Side-chain requirements of a minibinder against a bacterial DUF4399 protein

The starting design was a 71-residue minibinder, modelled with its first helix and parts of its second and third strands against a bacterial DUF4399 domain-containing protein. All structures and effects on binding described here were computed, and none was measured.

The target sequence was: MKQFTQLAGIFTLLFSAAIYAEDSKVFFIEPSNGDTVDQTFEVVFGISGMTLAPAGTYEAGTGHHHLIIDSPLPDLTMPVPATKKHLHFGKAQDRVKITLEPGKHTLQMILGDGNHIPHKAPIYSEIIVIEVRP

The starting binder sequence was: QQQEQQQYQQAQQQAIDQAEQLVQQAQQQGQLRRRRFRYRYRFRIRREGRPDRDEEIDLEIDPNGNMWWYN

Here is the predicted structure of the unmutated complex.
């Protein structure tokens, strides 16, 4: 019985594909932390490492924005609630004009999956503080 | 389009406002349902030079009166 060692072509290019797991993040393009804004102002959402997609999209690596106003992060194991402090961008919007009362406000973004639930490794922004002019 | 996105955002605010009023009135009358139910808010998106688009915002309301996005 012959033992073949298949040595020709063993030069497999089994390089580990350098899989760059880029950190997934969401962030405010506008406004910046510490900005003073008019009562009606534009919020511009940034995203990297994830693909923006409408609600009801279940592909891995996708999500849609939720904007949290004057409120802490919600329970990250539950859908983001529907309240006046939790704006929903389920059509994959990346910006909005909002109107807030004068004074200090906090803004924070969190990405939701197709069922509006934060990802298992949750993707949320830093909190920014803005001042809304009288 | 920015105009359509703004109309959507305004419709979401209205849907939440109306659902909150419904829940508050039902709670005061002891008539809030004991199971989750869907609240549908229908509206029309006006499009410049195109036919209007009918749209719907759906919320789920739980027995405690909390609201959640349905889709």
């Amino acid at each position: 019985m012959k033992q073949f060692t298949q040595l020709a072509g063993i030069f497999t290019l089994l390089f580990s594909a350098a899989i760059y797991a880029e950190d997934s993040k969401v962030f405010f393009i506008e406004p910046s932390n510490g900005d003073t804004v008019d009562q009606t102002f534009e919020v511009v959402f940034g995203i990297s490492g994830m693909t923006l997609a409408p609600a009801g999209t279940y592909e891995a690596g996708t999500g849609h924005h939720h904007l949290i106003i004057d409120s802490p992060l919600p329970d990250l194991t539950m859908p983001v609630p529907a309240t006046k402090k939790h704006l929903h961008f389920g059509k994959a919007q990346d910006r909005v004009k909002i109107t807030l009362e004068p004074g200090k406000h906090t803004l924070q973004m969190i990405l939701g999956d197709g069922n509006h639930i934060p990802h298992k490794a949750p993707i949320y922004s830093e909190i920014i503080v803005i001042e809304v002019r009288p | 389009q920015q105009q359509e996105q703004q109309q959507y955002q305004q419709a979401q605010q209205q849907a939440i406002d109306q659902a909150e009023q419904l829940v508050q009135q039902a709670q005061q009358q002891g008539q809030l349902r004991r199971r989750r139910f869907r609240y549908r808010y229908r509206f029309r998106i006006r499009r410049e030079g195109r036919p209007d688009r009918d749209e719907e915002i759906d919320l789920e309301i739980d027995p405690n009166g909390n609201m959640w996005w349905y889709n």

Along the binder's helix, Q2, Q5, Y8, Q9 and I16 rested against target residues R95, Q93, K91, V96 and T83, respectively. Q6 and Q12 hydrogen-bonded to the target backbone at K97 and H88, while D17 formed a salt bridge with target K84. On the binder's strands, E55 paired with target K91, and M67 made a backbone-to-backbone hydrogen bond with target A82. Binder W68 lay over the target loop at P79, V80 and P81, and W69 bonded to the P81 backbone while contacting target A82, H88 and H116.

According to the prediction, I16->R made the binder far worse at holding the target. The isoleucine had touched target T83, whereas the longer arginine extended across A82, T83 and K84, bringing a positive charge close to that lysine. Binder D17 lost its salt bridge to K84, and Q6 and W69 lost their hydrogen bonds to the target backbone. Charge repulsion was a plausible cause.

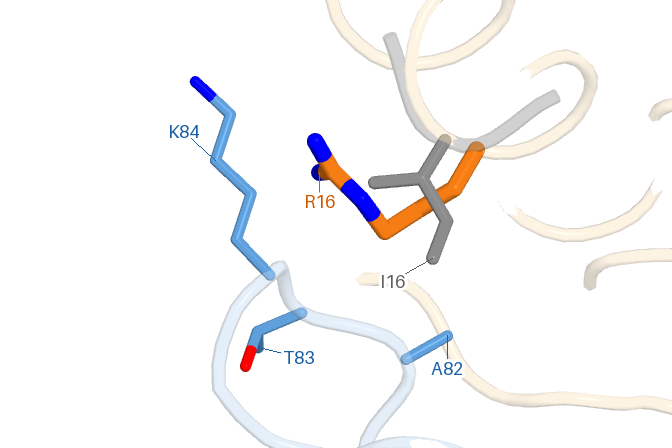
The I16->R site beside target A82, T83 and K84, with the old side chain in gray, the new one in orange and target residues in blue. Each close-up shows one of several predicted models, with close polar atoms joined by dashes; the description keeps to bonds found in a majority of the models.

The I16->F mutant looked like a large step backward in the calculation. In place of the isoleucine's defined contact with target T83, there was no reliable placement of the binder. A rigid aromatic ring may have been too bulky for the space between helix and target loop.

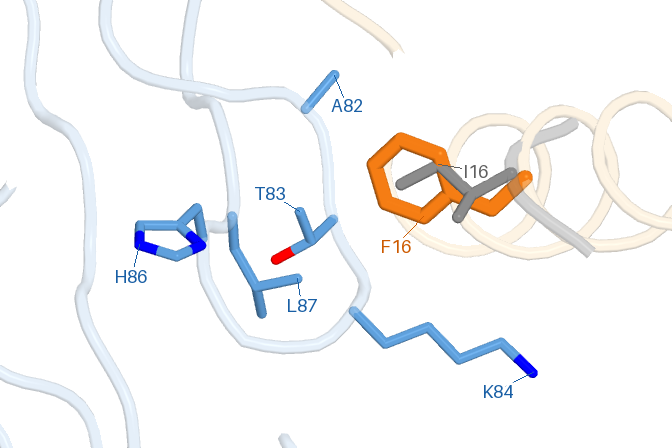
Close-up of I16->F with target A82, T83, K84, H86 and L87.

The computed verdict on L59->F, in the second strand, was reduced binding. Leucine had only grazed target A82, and phenylalanine made fuller contact with it. Added nonpolar contact is often favorable, so the contacts did not explain this loss.

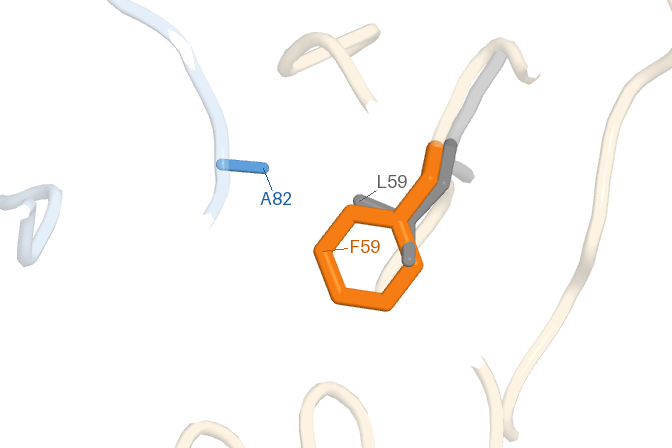
Close-up of L59->F with target A82.

As a variant of the starting design, W68->Y was predicted to bind about equally well. Tyrosine kept target P79 and P81 but gave up V80. Elsewhere, binder Q9 gained a hydrogen bond to the target's H88 backbone and I16 reached A82, while Q6 lost its bond to K97. Aromatic rings stack well on prolines, which may be why the smaller ring sufficed. The mutation was not retained.

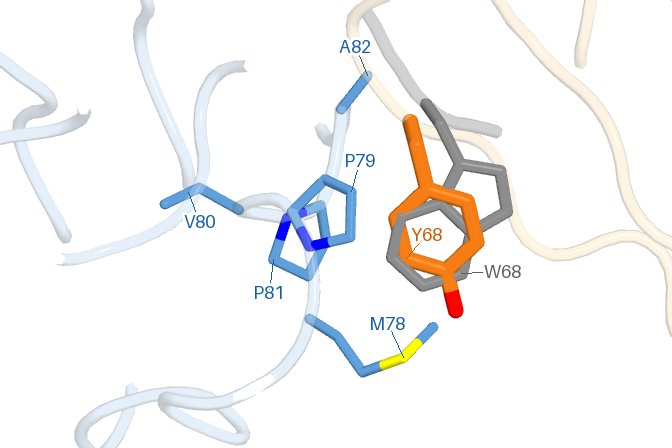
The W68->Y site and the target loop from M78 to A82.

Incorporating Q12->N in the helix was expected to reduce affinity. Asparagine preserved the hydrogen bond to the backbone of target H88 but, being a methylene shorter, no longer lay against that residue. This suggested that the hydrogen bond was only part of what glutamine supplied.

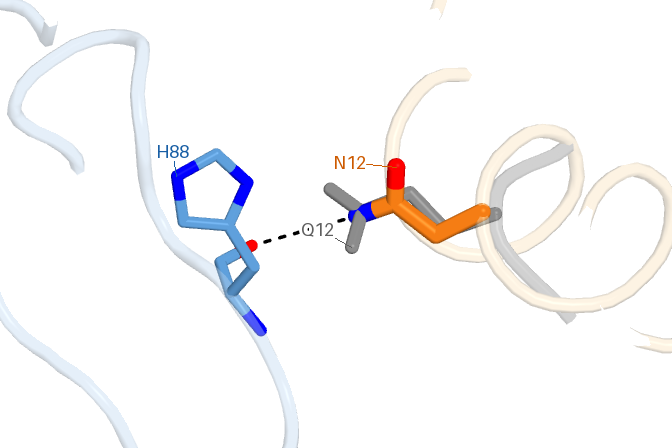
Close-up of Q12->N with target H88.

When W68->R was assessed, the modelled binder fell far short of the starting design. Tryptophan had covered target P79, V80 and P81, but arginine reached only P79. A flexible, charged side chain was probably a poor substitute for a ring on this nonpolar stretch of loop.

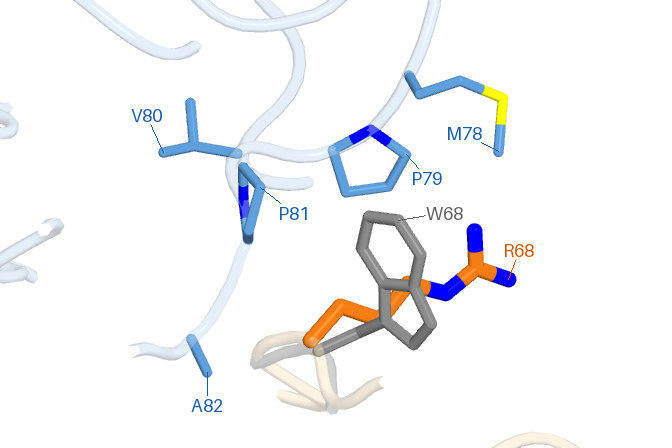
The W68->R site with target M78, P79, V80, P81 and A82.

The calculation indicated that Q12->M weakened the binder's hold on the target. Methionine still lay against target H88, but had no amide with which to bond to its backbone. Taken with the asparagine result, this implied that both close packing and the hydrogen bond mattered here.

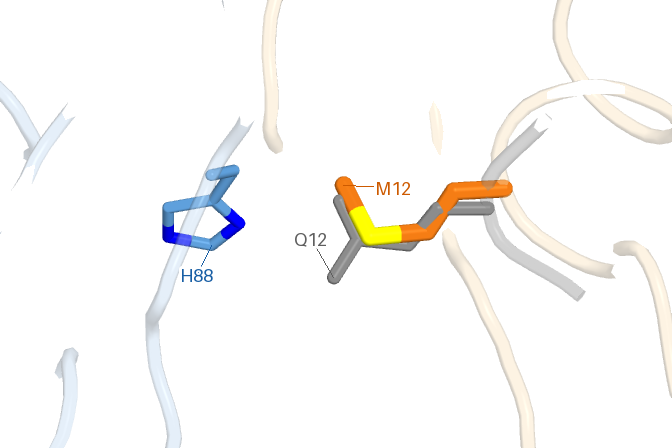
The Q12->M mutation beside target H88.

The Q2->N mutant appeared neutral in the prediction. Glutamine, at the beginning of the helix, had leaned on target R95, while the shorter asparagine found no lasting partner. That peripheral contact seemed to contribute little, and Q2 was kept.

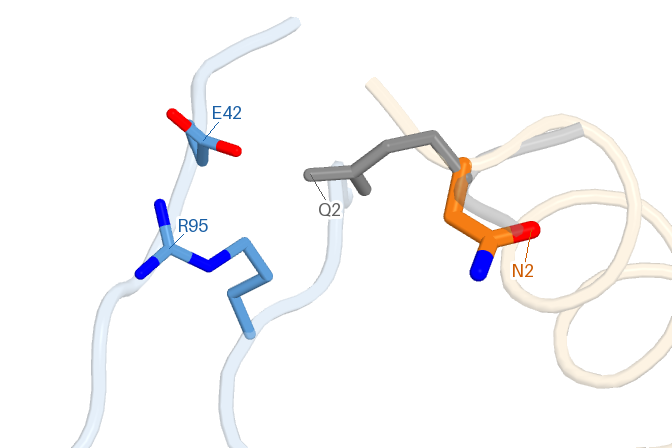
Close-up of Q2->N with target E42 and R95.

For W69->S, the predicted result was greatly reduced binding. This third-strand tryptophan had bonded to the target's P81 backbone and bridged A82, H88 and H116. With serine, the binder could not be positioned with any certainty, presumably because so small a side chain could not replace the broad indole ring as an anchor.

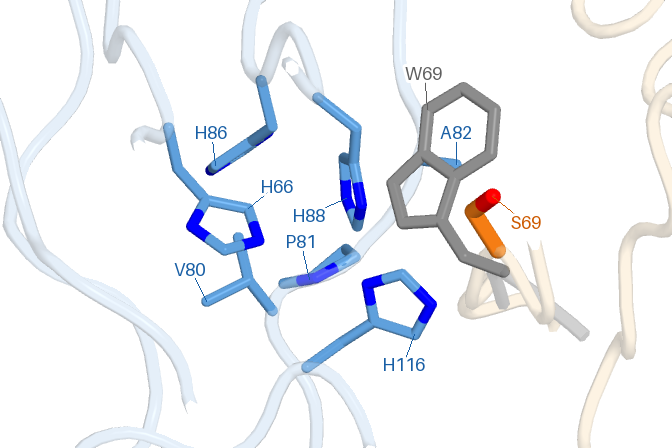
The W69->S site among target residues including P81, A82, H88 and H116.

Relative to the starting design, M67->Y was modelled as a much weaker binder. Methionine had joined the third strand to target A82 through a main-chain hydrogen bond, and the mutant had no dependable binding arrangement. Since tyrosine offers the same backbone groups, its bulky ring may have obstructed the strand's approach.

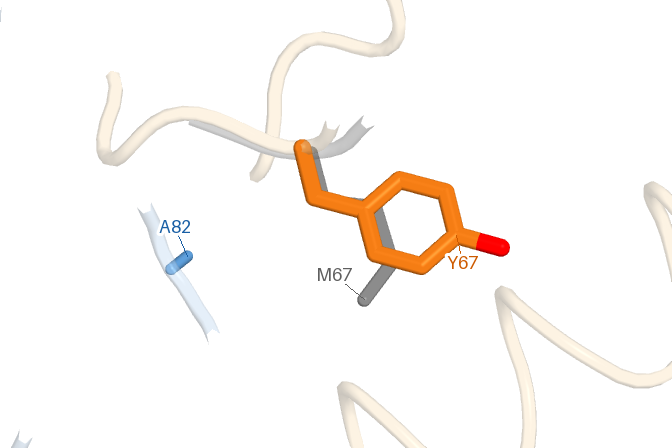
Close-up of M67->Y with target A82.

Introducing Q12->V was predicted to lower affinity sharply, and left the binder's position unresolved. Valine has neither the reach nor the amide with which glutamine had engaged target H88, and its branched side chain is less suited to a helix. Any of these could have contributed.

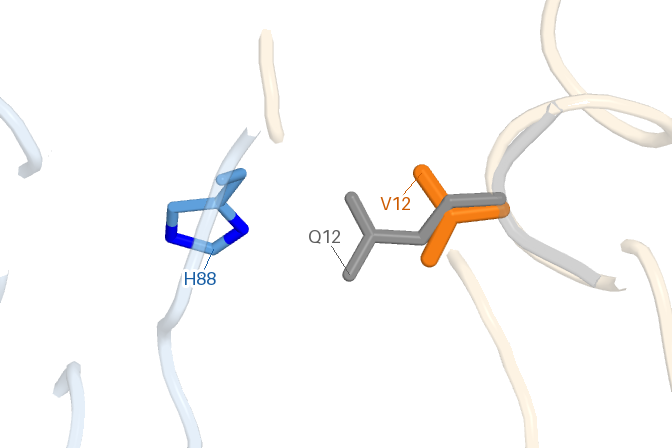
The Q12->V mutant superimposed on the earlier design's pose, with target H88.

On evaluation of Y8->V, the computed binder underperformed the starting design. The tyrosine ring had lain along target K91, whereas valine merely brushed Q93. Binder Q2 gained a hydrogen bond to target E42, but this apparently did not make up for uncovering the lysine's hydrocarbon stem.

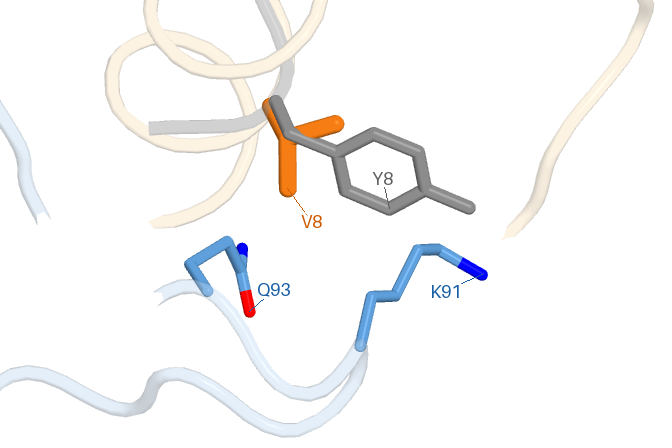
Close-up of Y8->V with target K91 and Q93.

By the prediction, Y8->L left the binder no better or worse at holding the target. Leucine, which reaches farther than valine, maintained the contact with target K91. The position therefore seemed to need sufficient nonpolar length more than aromaticity. The starting design remained the best design so far.

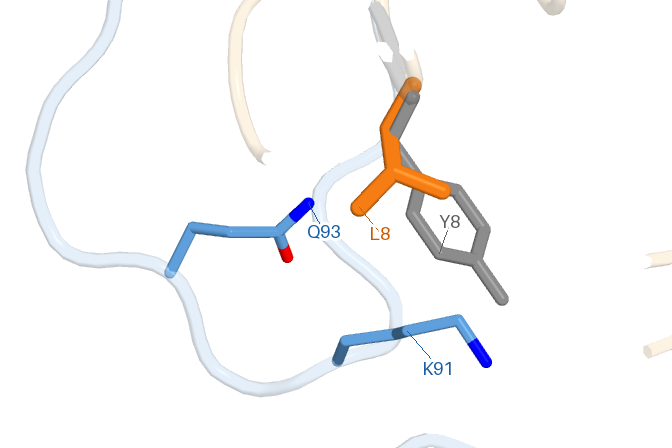
The Y8->L mutation beside target K91 and Q93.

The Y70->L mutant looked like an improvement in the calculation. This residue sat in the loop after the third strand, and both tyrosine and leucine made only glancing contact with target H116. The contacts thus gave no explanation, although an effect on the neighboring tryptophans was conceivable. The mutation was carried forward in the new best design so far.

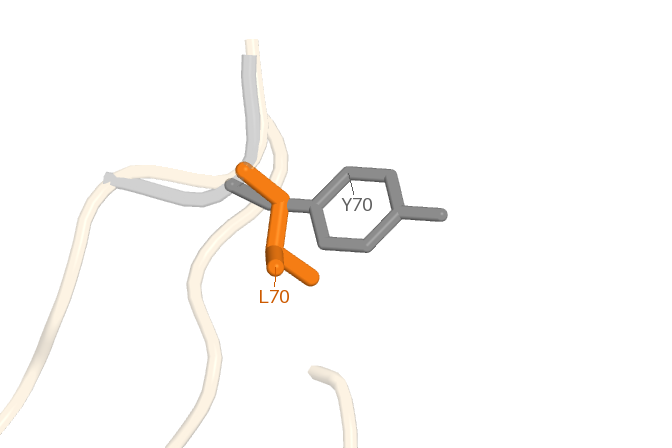
Close-up of Y70->L, with no target residue near enough to be drawn.

The modelled verdict on Q5->V, added to that design, was improved binding. Glutamine had contacted target Q93, and valine kept this contact while also meeting V96 on a target strand. Binder Q12 gained a further hydrogen bond to target H88, while a salt bridge between binder E20 and target K84, present in the preceding design, was lost. Nonpolar contact between the valines plausibly accounted for the gain. Q5->V + Y70->L became the best design so far.

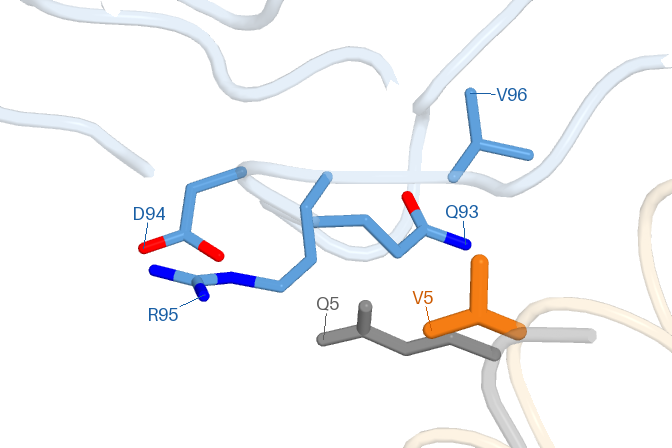
The Q5->V site with target Q93, D94, R95 and V96.

As a variant of this double mutant, Q12->H was predicted to be a far weaker binder. Glutamine had been bonding to both the backbone and the side chain of target H88 while resting against it. With histidine, no trustworthy arrangement of the complex emerged. Although it can form hydrogen bonds, its rigid ring probably could not reproduce glutamine's geometry.

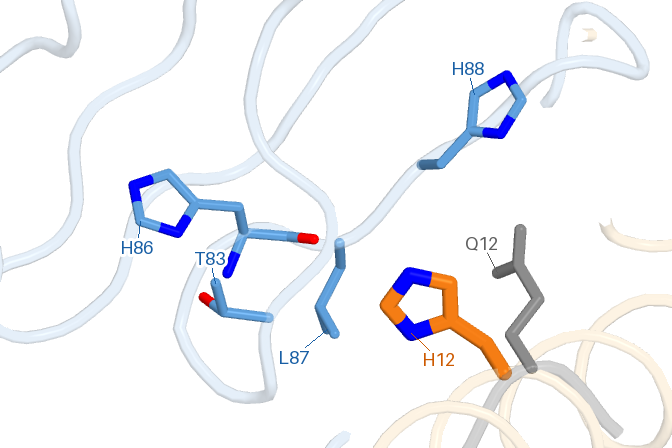
Close-up of Q12->H with target T83, H86, L87 and H88.

Incorporating M67->I was expected to leave affinity essentially unaltered. The main-chain bond to target A82 survived, and both the new isoleucine and binder I16 now touched that alanine. This was consistent with a position that worked mainly through its backbone and accepted an aliphatic side chain of moderate size. Methionine was retained.

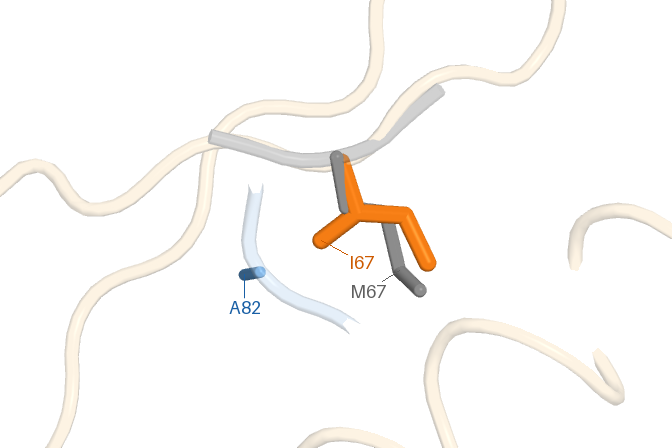
The M67->I mutation beside target A82.

When Y8->F was assessed, the modelled binder performed like the best design so far. Phenylalanine lay against target K91 as tyrosine had, so the hydroxyl group appeared dispensable, in agreement with the leucine mutant. The mutation was not adopted.

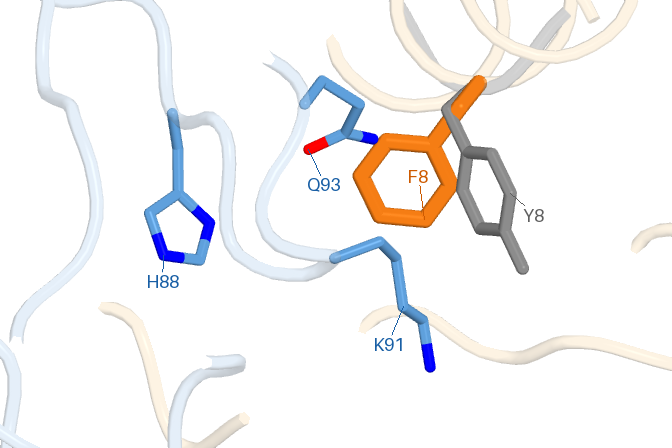
Close-up of Y8->F with target H88, K91 and Q93.

According to the calculation, I16->Q made the binder worse at holding the target. Glutamine exchanged the nonpolar contact with target T83 for hydrogen bonds to the backbone of A82, T83 and H86, and it touched K84. Binder Q12 and M67 gained contacts with target L87 and A82, respectively, and E20 recovered its salt bridge to K84. However, binder Q9 lost its hold on the target's H88 backbone and F89, and Q12 lost its bond to the H88 side chain. Those losses, along with the cost of stripping water from an amide, may have outweighed the new interactions.

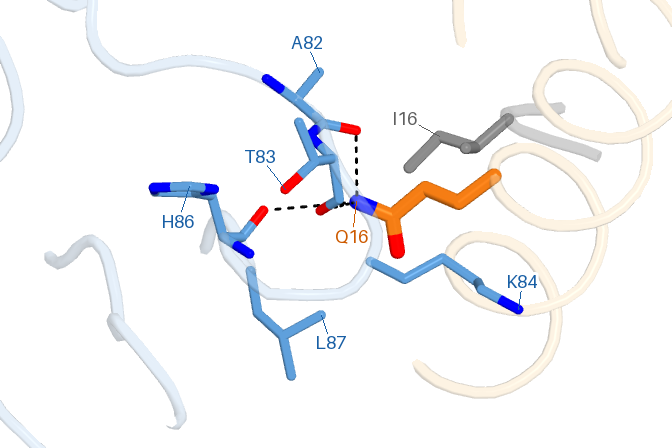
The I16->Q site with target A82, T83, K84, H86 and L87.

The best design overall was Q5->V + Y70->L, which was predicted to bind far better than the starting design and had a confidently modelled interface.

Its sequence was: QQQEVQQYQQAQQQAIDQAEQLVQQAQQQGQLRRRRFRYRYRFRIRREGRPDRDEEIDLEIDPNGNMWWLN

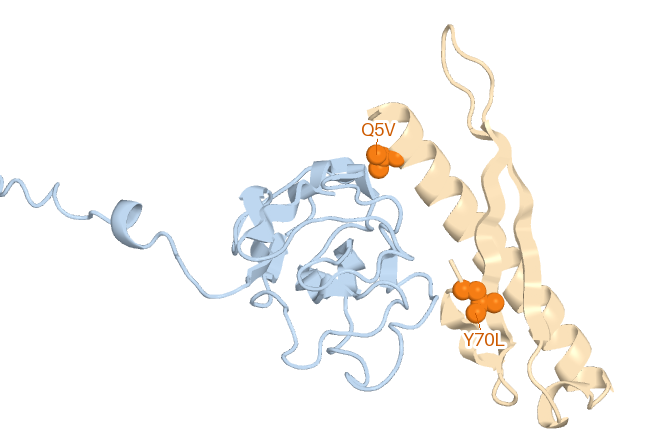
The whole final complex, with the target in pale blue, the binder in pale orange and the side chains that differ from the start as orange spheres.

Taken together, the predictions favored a binder that held target H88 and the loop from P79 to K84 with both its helix and its third strand. On the helix, they preferred glutamine at position 12, where it combined packing with hydrogen bonding, over asparagine, methionine, valine or histidine. Position 16 did best with isoleucine, and position 5 benefited from a valine that reached target V96. Position 8 accepted tyrosine, phenylalanine or leucine, each long enough to lie along target K91, while position 2 tolerated shortening. Binder Q6 and Q9 bonded to the target backbone in the final model, and D17 and E55 paired with target lysines, but none of these was tested by mutation.

On the third strand, the predictions favored methionine or isoleucine at position 67, an aromatic ring over the target prolines at 68, and tryptophan at 69. Leucine was preferred to tyrosine at the adjoining position 70, for reasons the contacts did not reveal. The changes to avoid were arginine near target K84 or over the prolines, aromatic rings at binder positions 16, 59 and 67, and small side chains at 8 and 69. Additional contacts did not by themselves improve predicted binding, which was best when the interactions around target H88 were preserved.